Student: The target is a y4mF family transcriptional regulator from Fibrobacter: MEEIGKQIAERRKKKGLSQQDLAEMSGISPRTINSVEQGKANPSINVLNKMVRPLGFVVTLSERVRHE

The starting antibody Fv is: VH: EVQLVESGGGLVKPGGSLRLSCAASGFDFSKRVMHWVRQTPEKRLEWVATINKDGSKKYFPDSVKGRFTISRDNAKNSLYLQMNSLRAEDTAVYYCARQIGTGISPFTELITVWGQGTTVTVSS VL: DIVMTQTPLSLSVTPGQPASISCKSSQRLLEIDGLINLNWYLQKPGQSPQLLIYYVSNRFSGVPDRFSGSGSGTDFTLKISRVEAEDVGVYYCMQPDGTSITFGGGTKVEIK

Modelled complex:
């Protein structure tokens, strides 16, 4: 969650959006957005998808690789 | 509780001038890019002006460039549109509008808040 | 300027039936990070425009899921799966690419 939260915060800032802007766009509260971005929340997949769609992300599964 | 309230509309003769005001509340006005958008009697929506957060950059379509000026007073949370050399085709409802985000960039020019509008009629 | 052409100009729909509105741009809209800034607004009678769909397919907060958007390139569509009385009004597409914001000409949706 900490690495995903960093990616969300980075993309949001790159697009010139505040956490409040993302809240208005996604329907997810600013508090939840902040908690997810800081790696302190464990949101449902549905909530995470709603949060990241405005940023051009989707939540998917990746195959595990050993050298990663 | 985010609100935009326009005022200053009225009836004016061609060639005349009019100044519109927009009072903003419920958000940090000084951090926001603002727009004017008008709606003609035919119900067409037309962008009229954009101003960045400190007023240093202003944008207009060719149809009003040189006749209209946009300005803001961040201490008073107010946006203004000065309209000069008015023409019949400027007759419209004028909306004050706020975009998402804090700057003019490829994906922040999304209008999310509109005022109620103020009517400008340009007629002989 | 990018010209946005909407069809139809008006649409009369039996309650509960689907509706579809087309918006075509005069040139390909920018796609950055999988996003195209093509948006849909509804103006209900006596009200200001309100945002429905942003970035082609994202519903704005509070918008019912019977509204959906799709498209790419120059061709975009707004669909209402089951039209309700509260959906009456004028629908506009909008794009802000380049130096100008432009709107489609509008599609009036009525209940028959």
């Amino acid at each position: 969650m900490e690495e995903i939260g960093k990616q969300i915060a980075e993309r949001r800032k790159k697009k010139g959006l505040s956490q409040q802007d993302l809240a208005e766009m996604s329907g997810i509260s600013p508090r939840t957005i902040n908690s997810v971005e800081q790696g302190k929340a464990n949101p449902s997949i549905n909530v995470l998808n709603k949060m990241v769609r405005p940023l051009g992300f989707v939540v998917t599964l990746s195959e595990r690789v050993r050298h990663e | 509780e985010v609100q935009l309230v326009e005022s200053g509309g009225g009836l004016v003769k061609p060639g005349g001038s009019l100044r519109l005001s927009c009072a903003a509340s419920g958000f940090d006005f000084s951090k926001r890019v603002m727009h004017w958008v008008r709606q003609t009697p035919e119900k067409r929506l037309e962008w009229v002006a954009t101003i960045n957060k400190d007023g240093s950059k202003k944008y207009f379509p060719d149809s009003v460039k040189g006749r209209f000026t946009i300005s803001r007073d961040n201490a008073k949370n107010s946006l203004y549109l000065q309209m000069n050399s008015l023409r019949a085709e400027d007759t419209a409802v004028y909306y004050c509008a706020r975009q998402i985000g804090t700057g003019i960039s490829p994906f922040t020019e999304l209008i999310t808040v509109w005022g109620q509008g103020t009517t400008v009629t340009v007629s002989s | 300027d990018i010209v946005m052409t909407q069809t139809p100009l008006s649409l009369s729909v039996t309650p509960g039936q689907p509706a579809s509105i087309s918006c075509k741009s005069s040139q390909r809209l920018l796609e950055i990070d999988g996003l195209i800034n093509l948006n849909w607004y509804l103006q209900k009678p006596g009200q200001s425009p309100q945002l429905l769909i942003y970035y082609v397919s994202n519903r704005f907060s509070g918008v019912p899921d019977r509204f959906s958007g799709s498209g790419s390139g120059t061709d975009f569509t707004l669909k209402i799966s089951r039209v309700e009385a509260e959906d009456v009004g004028v629908y506009y597409c909008m794009q802000p690419d380049g130096t100008s914001i432009t709107f489609g000409g509008g599609t009036k949706v009525e209940i028959k």

Tutor: Every structure and outcome here is a computed prediction, not a measurement.

Student: Numbering each chain sequentially, with H: for heavy, L: for light and no prefix for the target, is the candidate with H:Arg32→Pro, H:Ile100→Leu, H:Leu110→Val and L:Tyr55→Val worth pursuing for binding?

Tutor: No, it is predicted to bind far worse. In the starting design, H:Arg32 forms a salt bridge with Asp21, H:Ile100 rests against Leu17, Asp21 and Met25, H:Leu110 grazes Met25, and L:Tyr55 covers Met25 and Pro54. Proline cannot keep that salt bridge, but the model cannot place this candidate reliably, and no single mutation can be blamed. The starting design remains the current lead.

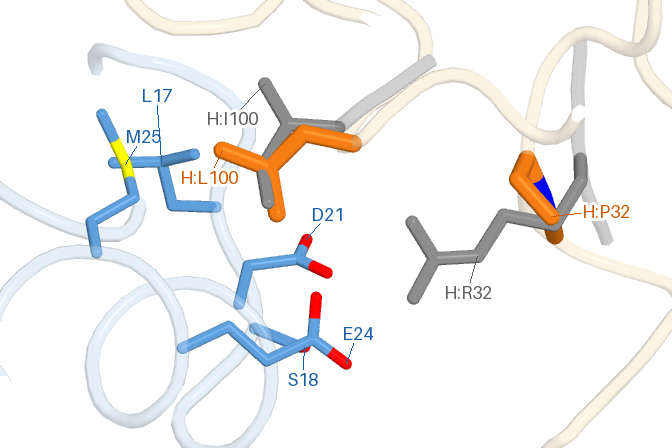
H:Ile100→Leu and H:Arg32→Pro near Leu17, Asp21 and Met25, with old side chains gray, new ones orange and target residues blue. The close-ups each come from a single predicted structure, whose polar contacts are dashed; the text counts only contacts that most of the models share.

Student: Does L:Tyr54→Ile leave binding intact?

Tutor: Yes, predicted binding is essentially untouched. This framework tyrosine lies against Met25 and Pro54 and hydrogen-bonds to the Met25 backbone. Isoleucine keeps only the Met25 packing, and L:Asp33 leaves Arg11. However, L:Ser61 gains packing and a backbone hydrogen bond with Glu24, which may compensate. The tyrosine stays.

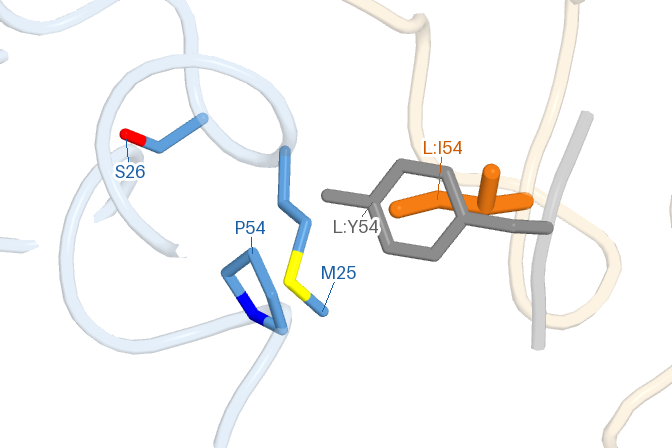
L:Tyr54→Ile beside target Met25, Ser26 and Pro54.

Student: What happens to binding when the antibody carries L:Leu35→Asp?

Tutor: It is predicted to deteriorate, so the mutation is dropped. This CDR-L1 leucine sits against Leu55 and Gly56. Aspartate instead pairs with Lys15, while L:Asp33 loses its own bridge to that lysine. The contacts of L:Tyr55 with Pro54 and L:Ser57 with Arg53 also vanish. Nonpolar packing seems to be sacrificed merely to relocate a salt bridge.

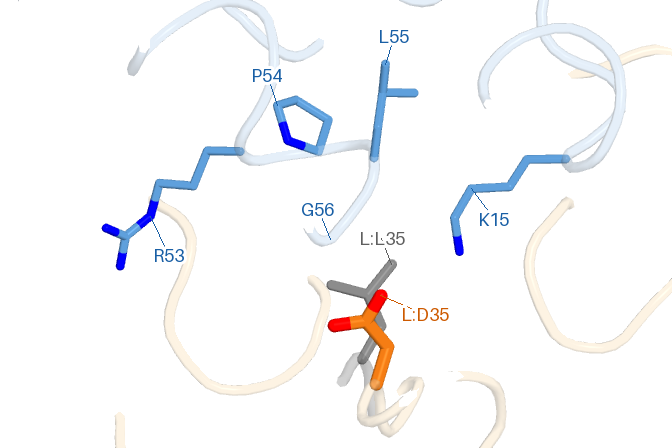
L:Leu35→Asp with target Lys15, Leu55 and Gly56.

Student: In the model, does L:Pro96→Gly tighten or loosen the complex?

Tutor: It tightens the modelled complex, and this candidate becomes the current lead. The contacts don't explain why: neither residue at this CDR-L3 position steadily touches the target, and L:Tyr55 even slips off Pro54. Glycine might let the loop relax where proline constrains it.

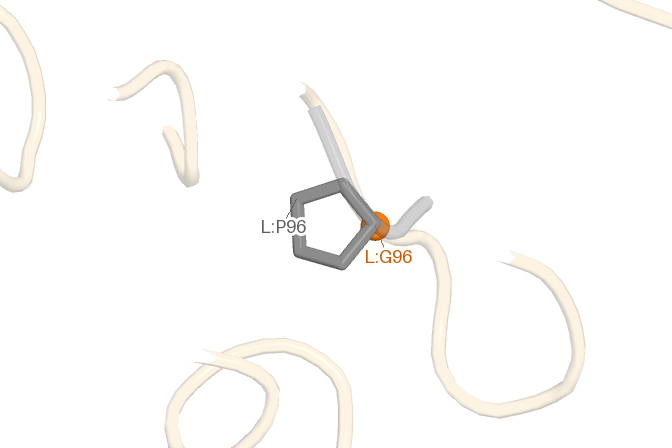
L:Pro96→Gly, with no target residue near enough to show.

Student: Is L:Asn58→Leu a gain or a loss for binding?

Tutor: A predicted gain, and it joins the current lead. The CDR-L2 asparagine hydrogen-bonds to Arg53, whereas leucine lies against both Arg53 and Pro54. L:Tyr55 regains Pro54, though L:Ser57 loses its hydrogen bond to Arg53. A proline ring and an arginine's hydrocarbon stem offer nonpolar surface, which plausibly suits leucine.

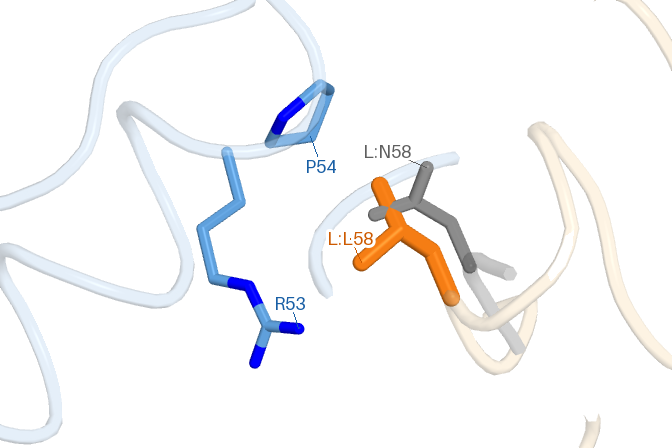
L:Asn58→Leu next to target Arg53 and Pro54.

Student: How would you describe the impact of H:Phe107→Lys on binding?

Tutor: Negligible, according to the prediction. This CDR-H3 phenylalanine only brushes Lys15, and the new lysine finds no lasting contact, so there is apparently little to lose. The current lead stands.

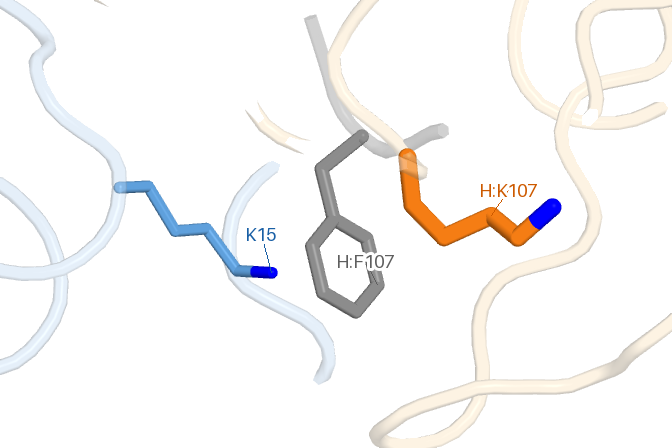
H:Phe107→Lys near target Lys15.

Student: Is H:Phe107→Leu worth pursuing?

Tutor: Not for binding, which is computed to be unchanged. Leucine skims Lys15 just as phenylalanine does, and is not adopted. With aromatic, aliphatic and charged residues faring alike, this side chain seems to matter little.

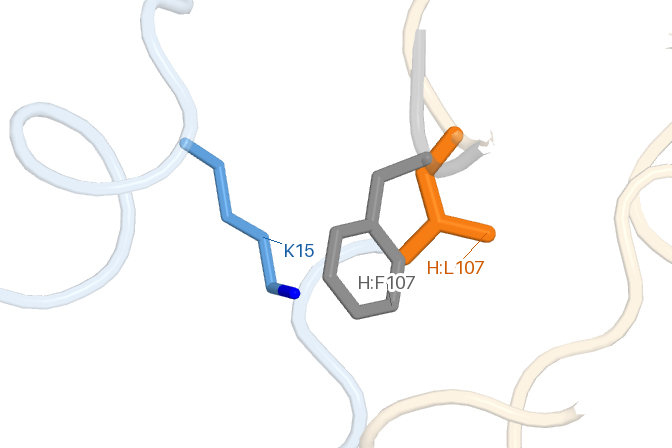
H:Phe107→Leu near target Lys15.

Student: Does L:Phe60→Tyr leave binding intact?

Tutor: Yes, it is about the same in the model. The CDR-L2 ring still lies on Glu24 and Met25, and tyrosine adds a hydrogen bond to Glu24. That bond may only repay the cost of taking both groups from water. The current lead keeps phenylalanine.

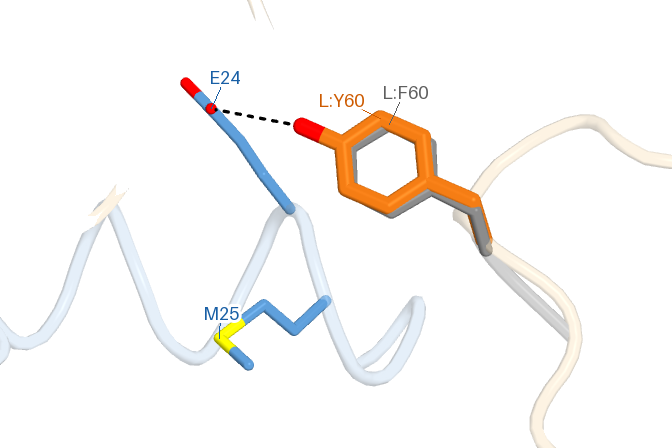
L:Phe60→Tyr beside target Glu24 and Met25.

Student: What happens to binding with H:Ile100→Val, H:Gly101→Thr, H:Thr108→Ser and L:Leu58→Asp together?

Tutor: It is expected to deteriorate sharply, and none is kept. Valine retains the contacts with Leu17, Asp21 and Met25. H:Thr101 settles on Leu17, which glycine only grazes, and H:Ser108 loses a faint touch on Lys15. L:Asp58 trades packing against Arg53 and Pro54 for a salt bridge to Arg53, which also regains its hydrogen bond with L:Ser57. Losing the helpful leucine is a reasonable suspect, but its effect is not isolated here.

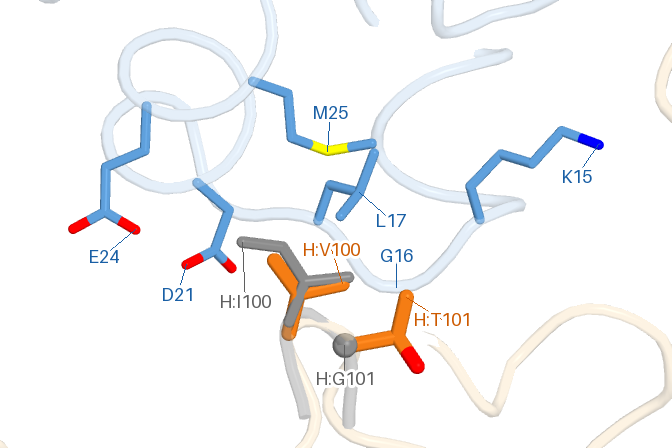
H:Ile100→Val and H:Gly101→Thr with target Gly16, Leu17, Asp21 and Met25.

Student: Does L:Tyr55→Glu tighten or loosen the modelled complex?

Tutor: It loosens it in the model, so tyrosine stays. Glutamate at this CDR-L2 position keeps Pro54 but loses Met25, and the backbone bond between L:Ser61 and Glu24, present in the current lead, breaks. New packing of H:Phe107 and L:Leu35 against Lys15 does not make up the difference. A charge probably suits the nonpolar Met25 and Pro54 less well than a ring does.

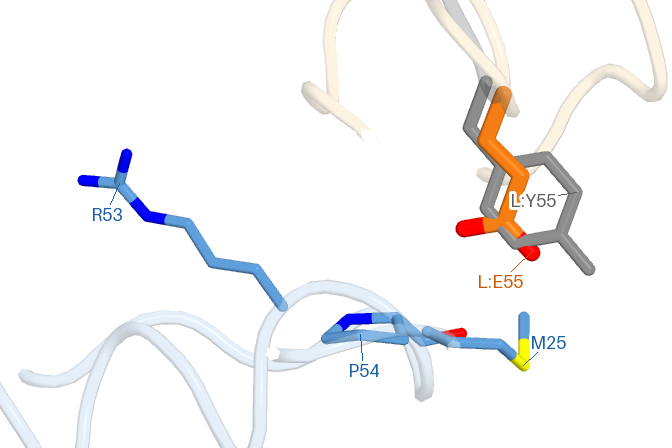
L:Tyr55→Glu with target Met25, Arg53 and Pro54.

Student: Is combining H:Glu109→Leu, H:Leu110→Pro, L:Asp33→Glu and L:Ser57→Asp a gain or a loss?

Tutor: A gain in predicted binding, and all four enter the current lead. Two positions without steady contacts find partners: H:Leu109 in CDR-H3 meets Leu17, and L:Asp57 in CDR-L2 forms a salt bridge with Arg53. L:Glu33 bridges to Lys14 instead of Lys15 and leans on Arg11, while H:Pro110 grazes Met25 as leucine does. Meanwhile, H:Ile100 loses Leu17 and L:Tyr55 loses Met25. The new nonpolar and charged pairings both make chemical sense, but the credit belongs to the group.

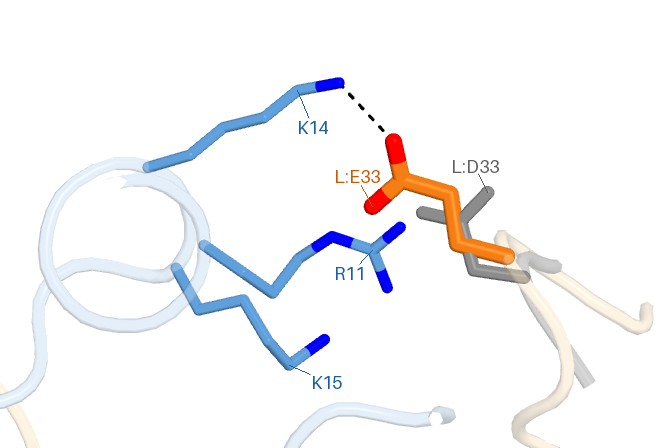
L:Asp33→Glu among target Arg11, Lys14 and Lys15.

Student: What is the impact of H:Thr102→Ser on binding?

Tutor: Most likely negligible, by the prediction. Both residues sit against Gly16 and make the same hydrogen bonds to its backbone, including one from the CDR-H3 main chain. Threonine's extra methyl group appears dispensable, though the current lead retains it.

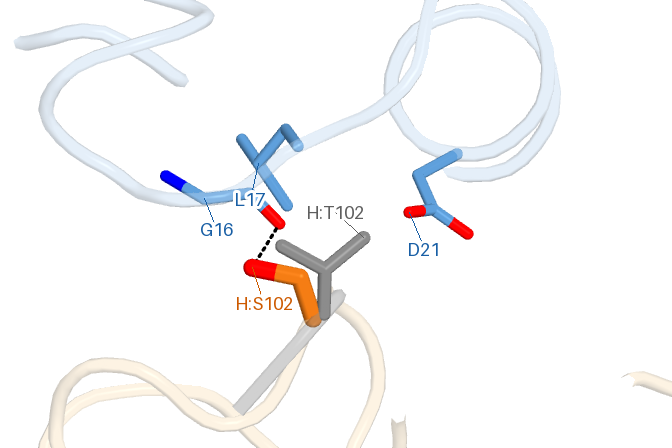
H:Thr102→Ser with target Gly16, Leu17 and Asp21.

Student: Is the candidate with H:Arg32→His, H:Ile100→Pro, H:Leu109→Ile and L:Phe60→Tyr worth pursuing?

Tutor: Not for binding; the prediction is level, and the current lead holds. Histidine in CDR-H1 reduces the Asp21 salt bridge to a glancing contact. H:Pro100 still meets Asp21 and Met25, and H:Ile109 still meets Leu17. L:Tyr60 hydrogen-bonds to Glu24 but leaves Met25, and L:Ser61 loses its backbone bond to Glu24. New hydrogen bonds, from the H:Gly101 backbone to Asp21 and from H:Thr112 to Glu24, may offset these losses.

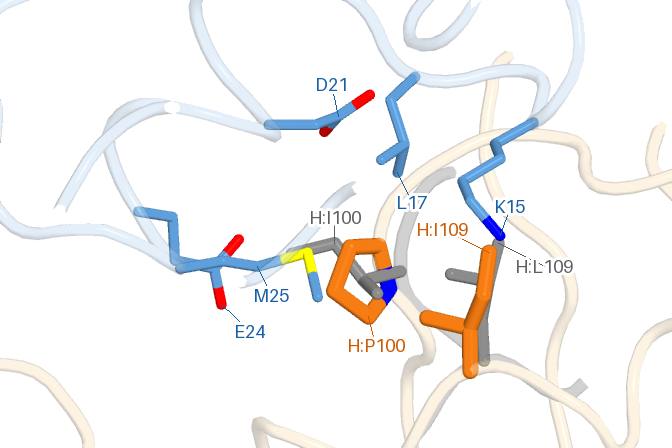
H:Ile100→Pro and H:Leu109→Ile near target Leu17, Asp21 and Met25.

Student: Do H:Arg98→Asn, H:Ile100→Arg, H:Leu109→Trp and L:Leu35→Ile together leave binding intact?

Tutor: No, they severely impair predicted binding and are discarded. In the current lead, H:Arg98 pairs with Glu24, H:Ile100 contacts Asp21 and Met25, H:Leu109 contacts Leu17, and L:Leu35 covers Leu55 and Gly56. No dependable arrangement emerges for the candidate, so its contacts are unknown. A lost salt bridge and crowding by larger side chains are both possible causes.

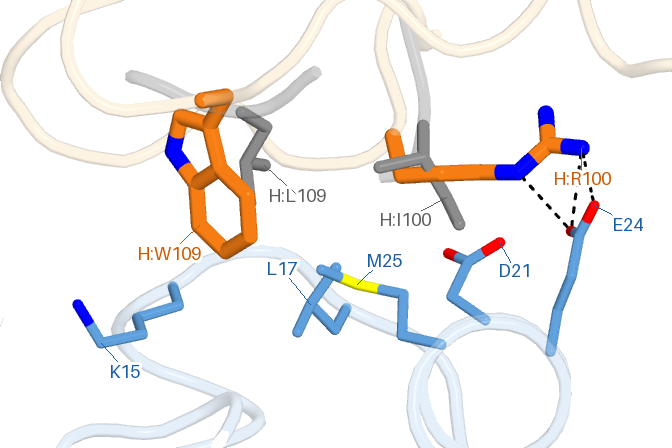
H:Ile100→Arg and H:Leu109→Trp near target Leu17, Asp21, Glu24 and Met25.

Student: What happens to binding with the reversion L:Glu33→Asp?

Tutor: It is predicted to stay level, and glutamate remains. The shorter acid in CDR-L1 still touches Arg11 and moves its salt bridge from Lys14 to Lys15. Either lysine seems to serve, which suggests that the gain accompanying L:Asp33→Glu comes from among its three companion mutations.

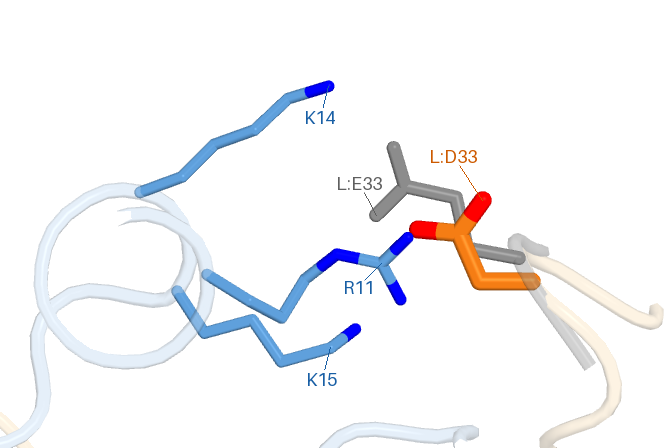
L:Glu33→Asp among target Arg11, Lys14 and Lys15.

Student: Do H:Gly101→Asn, L:Tyr55→Trp, L:Phe60→His and L:Ser61→Lys tighten or loosen the complex?

Tutor: They greatly loosen the modelled complex, so the current lead stays. There, H:Gly101 skirts Gly16, Leu17 and Asp21, L:Tyr55 rests on Pro54, L:Phe60 covers Glu24 and Met25, and L:Ser61 bonds to the Glu24 backbone. The candidate's position on the target is too uncertain to give contacts. Three mutations add bulk and histidine makes a ring more polar, any of which might disturb the fit.

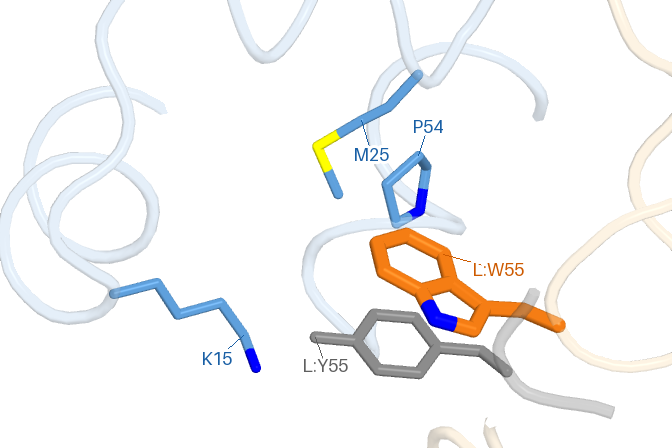
L:Tyr55→Trp with target Lys15, Met25 and Pro54.

Student: Is L:Asp57→Glu a gain or a loss for binding?

Tutor: Seemingly neither; the prediction is a wash. Both acids form the salt bridge with Arg53, whose flexible side chain can probably accommodate either length. Aspartate stays.

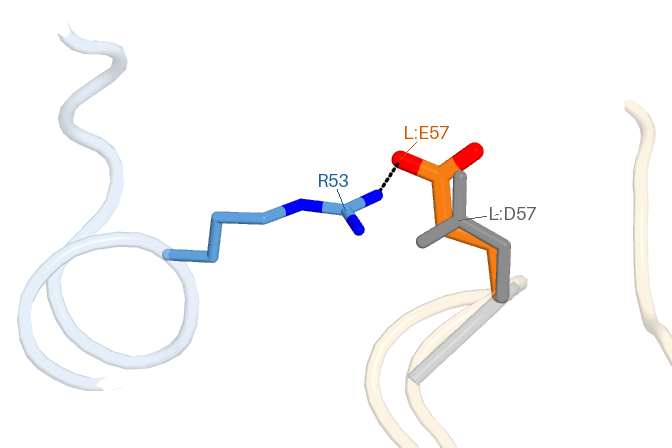
L:Asp57→Glu beside target Arg53.

Student: Which design is best overall?

Tutor: The one carrying H:Glu109→Leu, H:Leu110→Pro, L:Asp33→Glu, L:Ser57→Asp, L:Asn58→Leu and L:Pro96→Gly. It is predicted to bind far better than the start, with a confidently modelled interface. Its sequence is: VH: EVQLVESGGGLVKPGGSLRLSCAASGFDFSKRVMHWVRQTPEKRLEWVATINKDGSKKYFPDSVKGRFTISRDNAKNSLYLQMNSLRAEDTAVYYCARQIGTGISPFTLPITVWGQGTTVTVSS VL: DIVMTQTPLSLSVTPGQPASISCKSSQRLLEIEGLINLNWYLQKPGQSPQLLIYYVDLRFSGVPDRFSGSGSGTDFTLKISRVEAEDVGVYYCMQGDGTSITFGGGTKVEIK

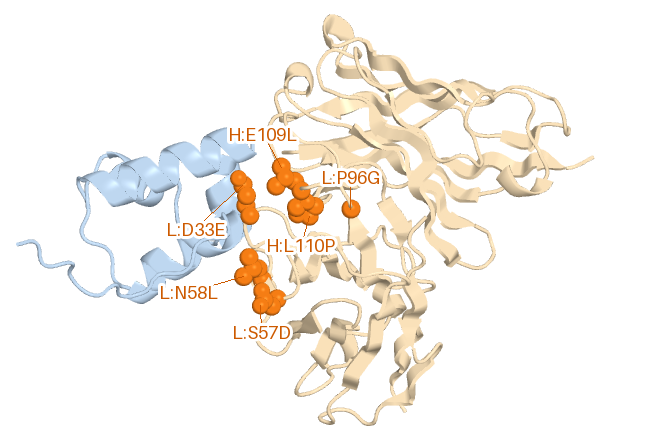
The whole final complex, with the target pale blue, the binder pale orange and side chains that differ from the start as orange spheres.

Student: What does this target want from a binder?

Tutor: The predictions favor nonpolar packing flanked by matched charges, mostly from CDR-H3 and CDR-L2. Aliphatic side chains suit H:100 against Asp21 and Met25, H:109 against Leu17, L:35 against Leu55 and Gly56, and L:58 against Arg53 and Pro54. Aromatic rings at L:54, L:55 and L:60 cover the patch around Met25 and Pro54, although isoleucine also serves at L:54.

Around these, H:Arg32 and H:Arg98 meet Asp21 and Glu24, though histidine passes at H:32 in one combination. Acids of either length at L:33 and L:57 meet Lys14 or Lys15 and Arg53, respectively. H:102 and L:61 supply backbone hydrogen bonds to Gly16 and Glu24, and glycine is favored over proline at L:96 despite making no steady contact.

The predictions argue against acids at the packing positions L:35 and L:55, and possibly L:58, even where a salt bridge results. They also suggest caution with added bulk at H:100, H:101 and H:109, though that evidence comes only from combined mutations.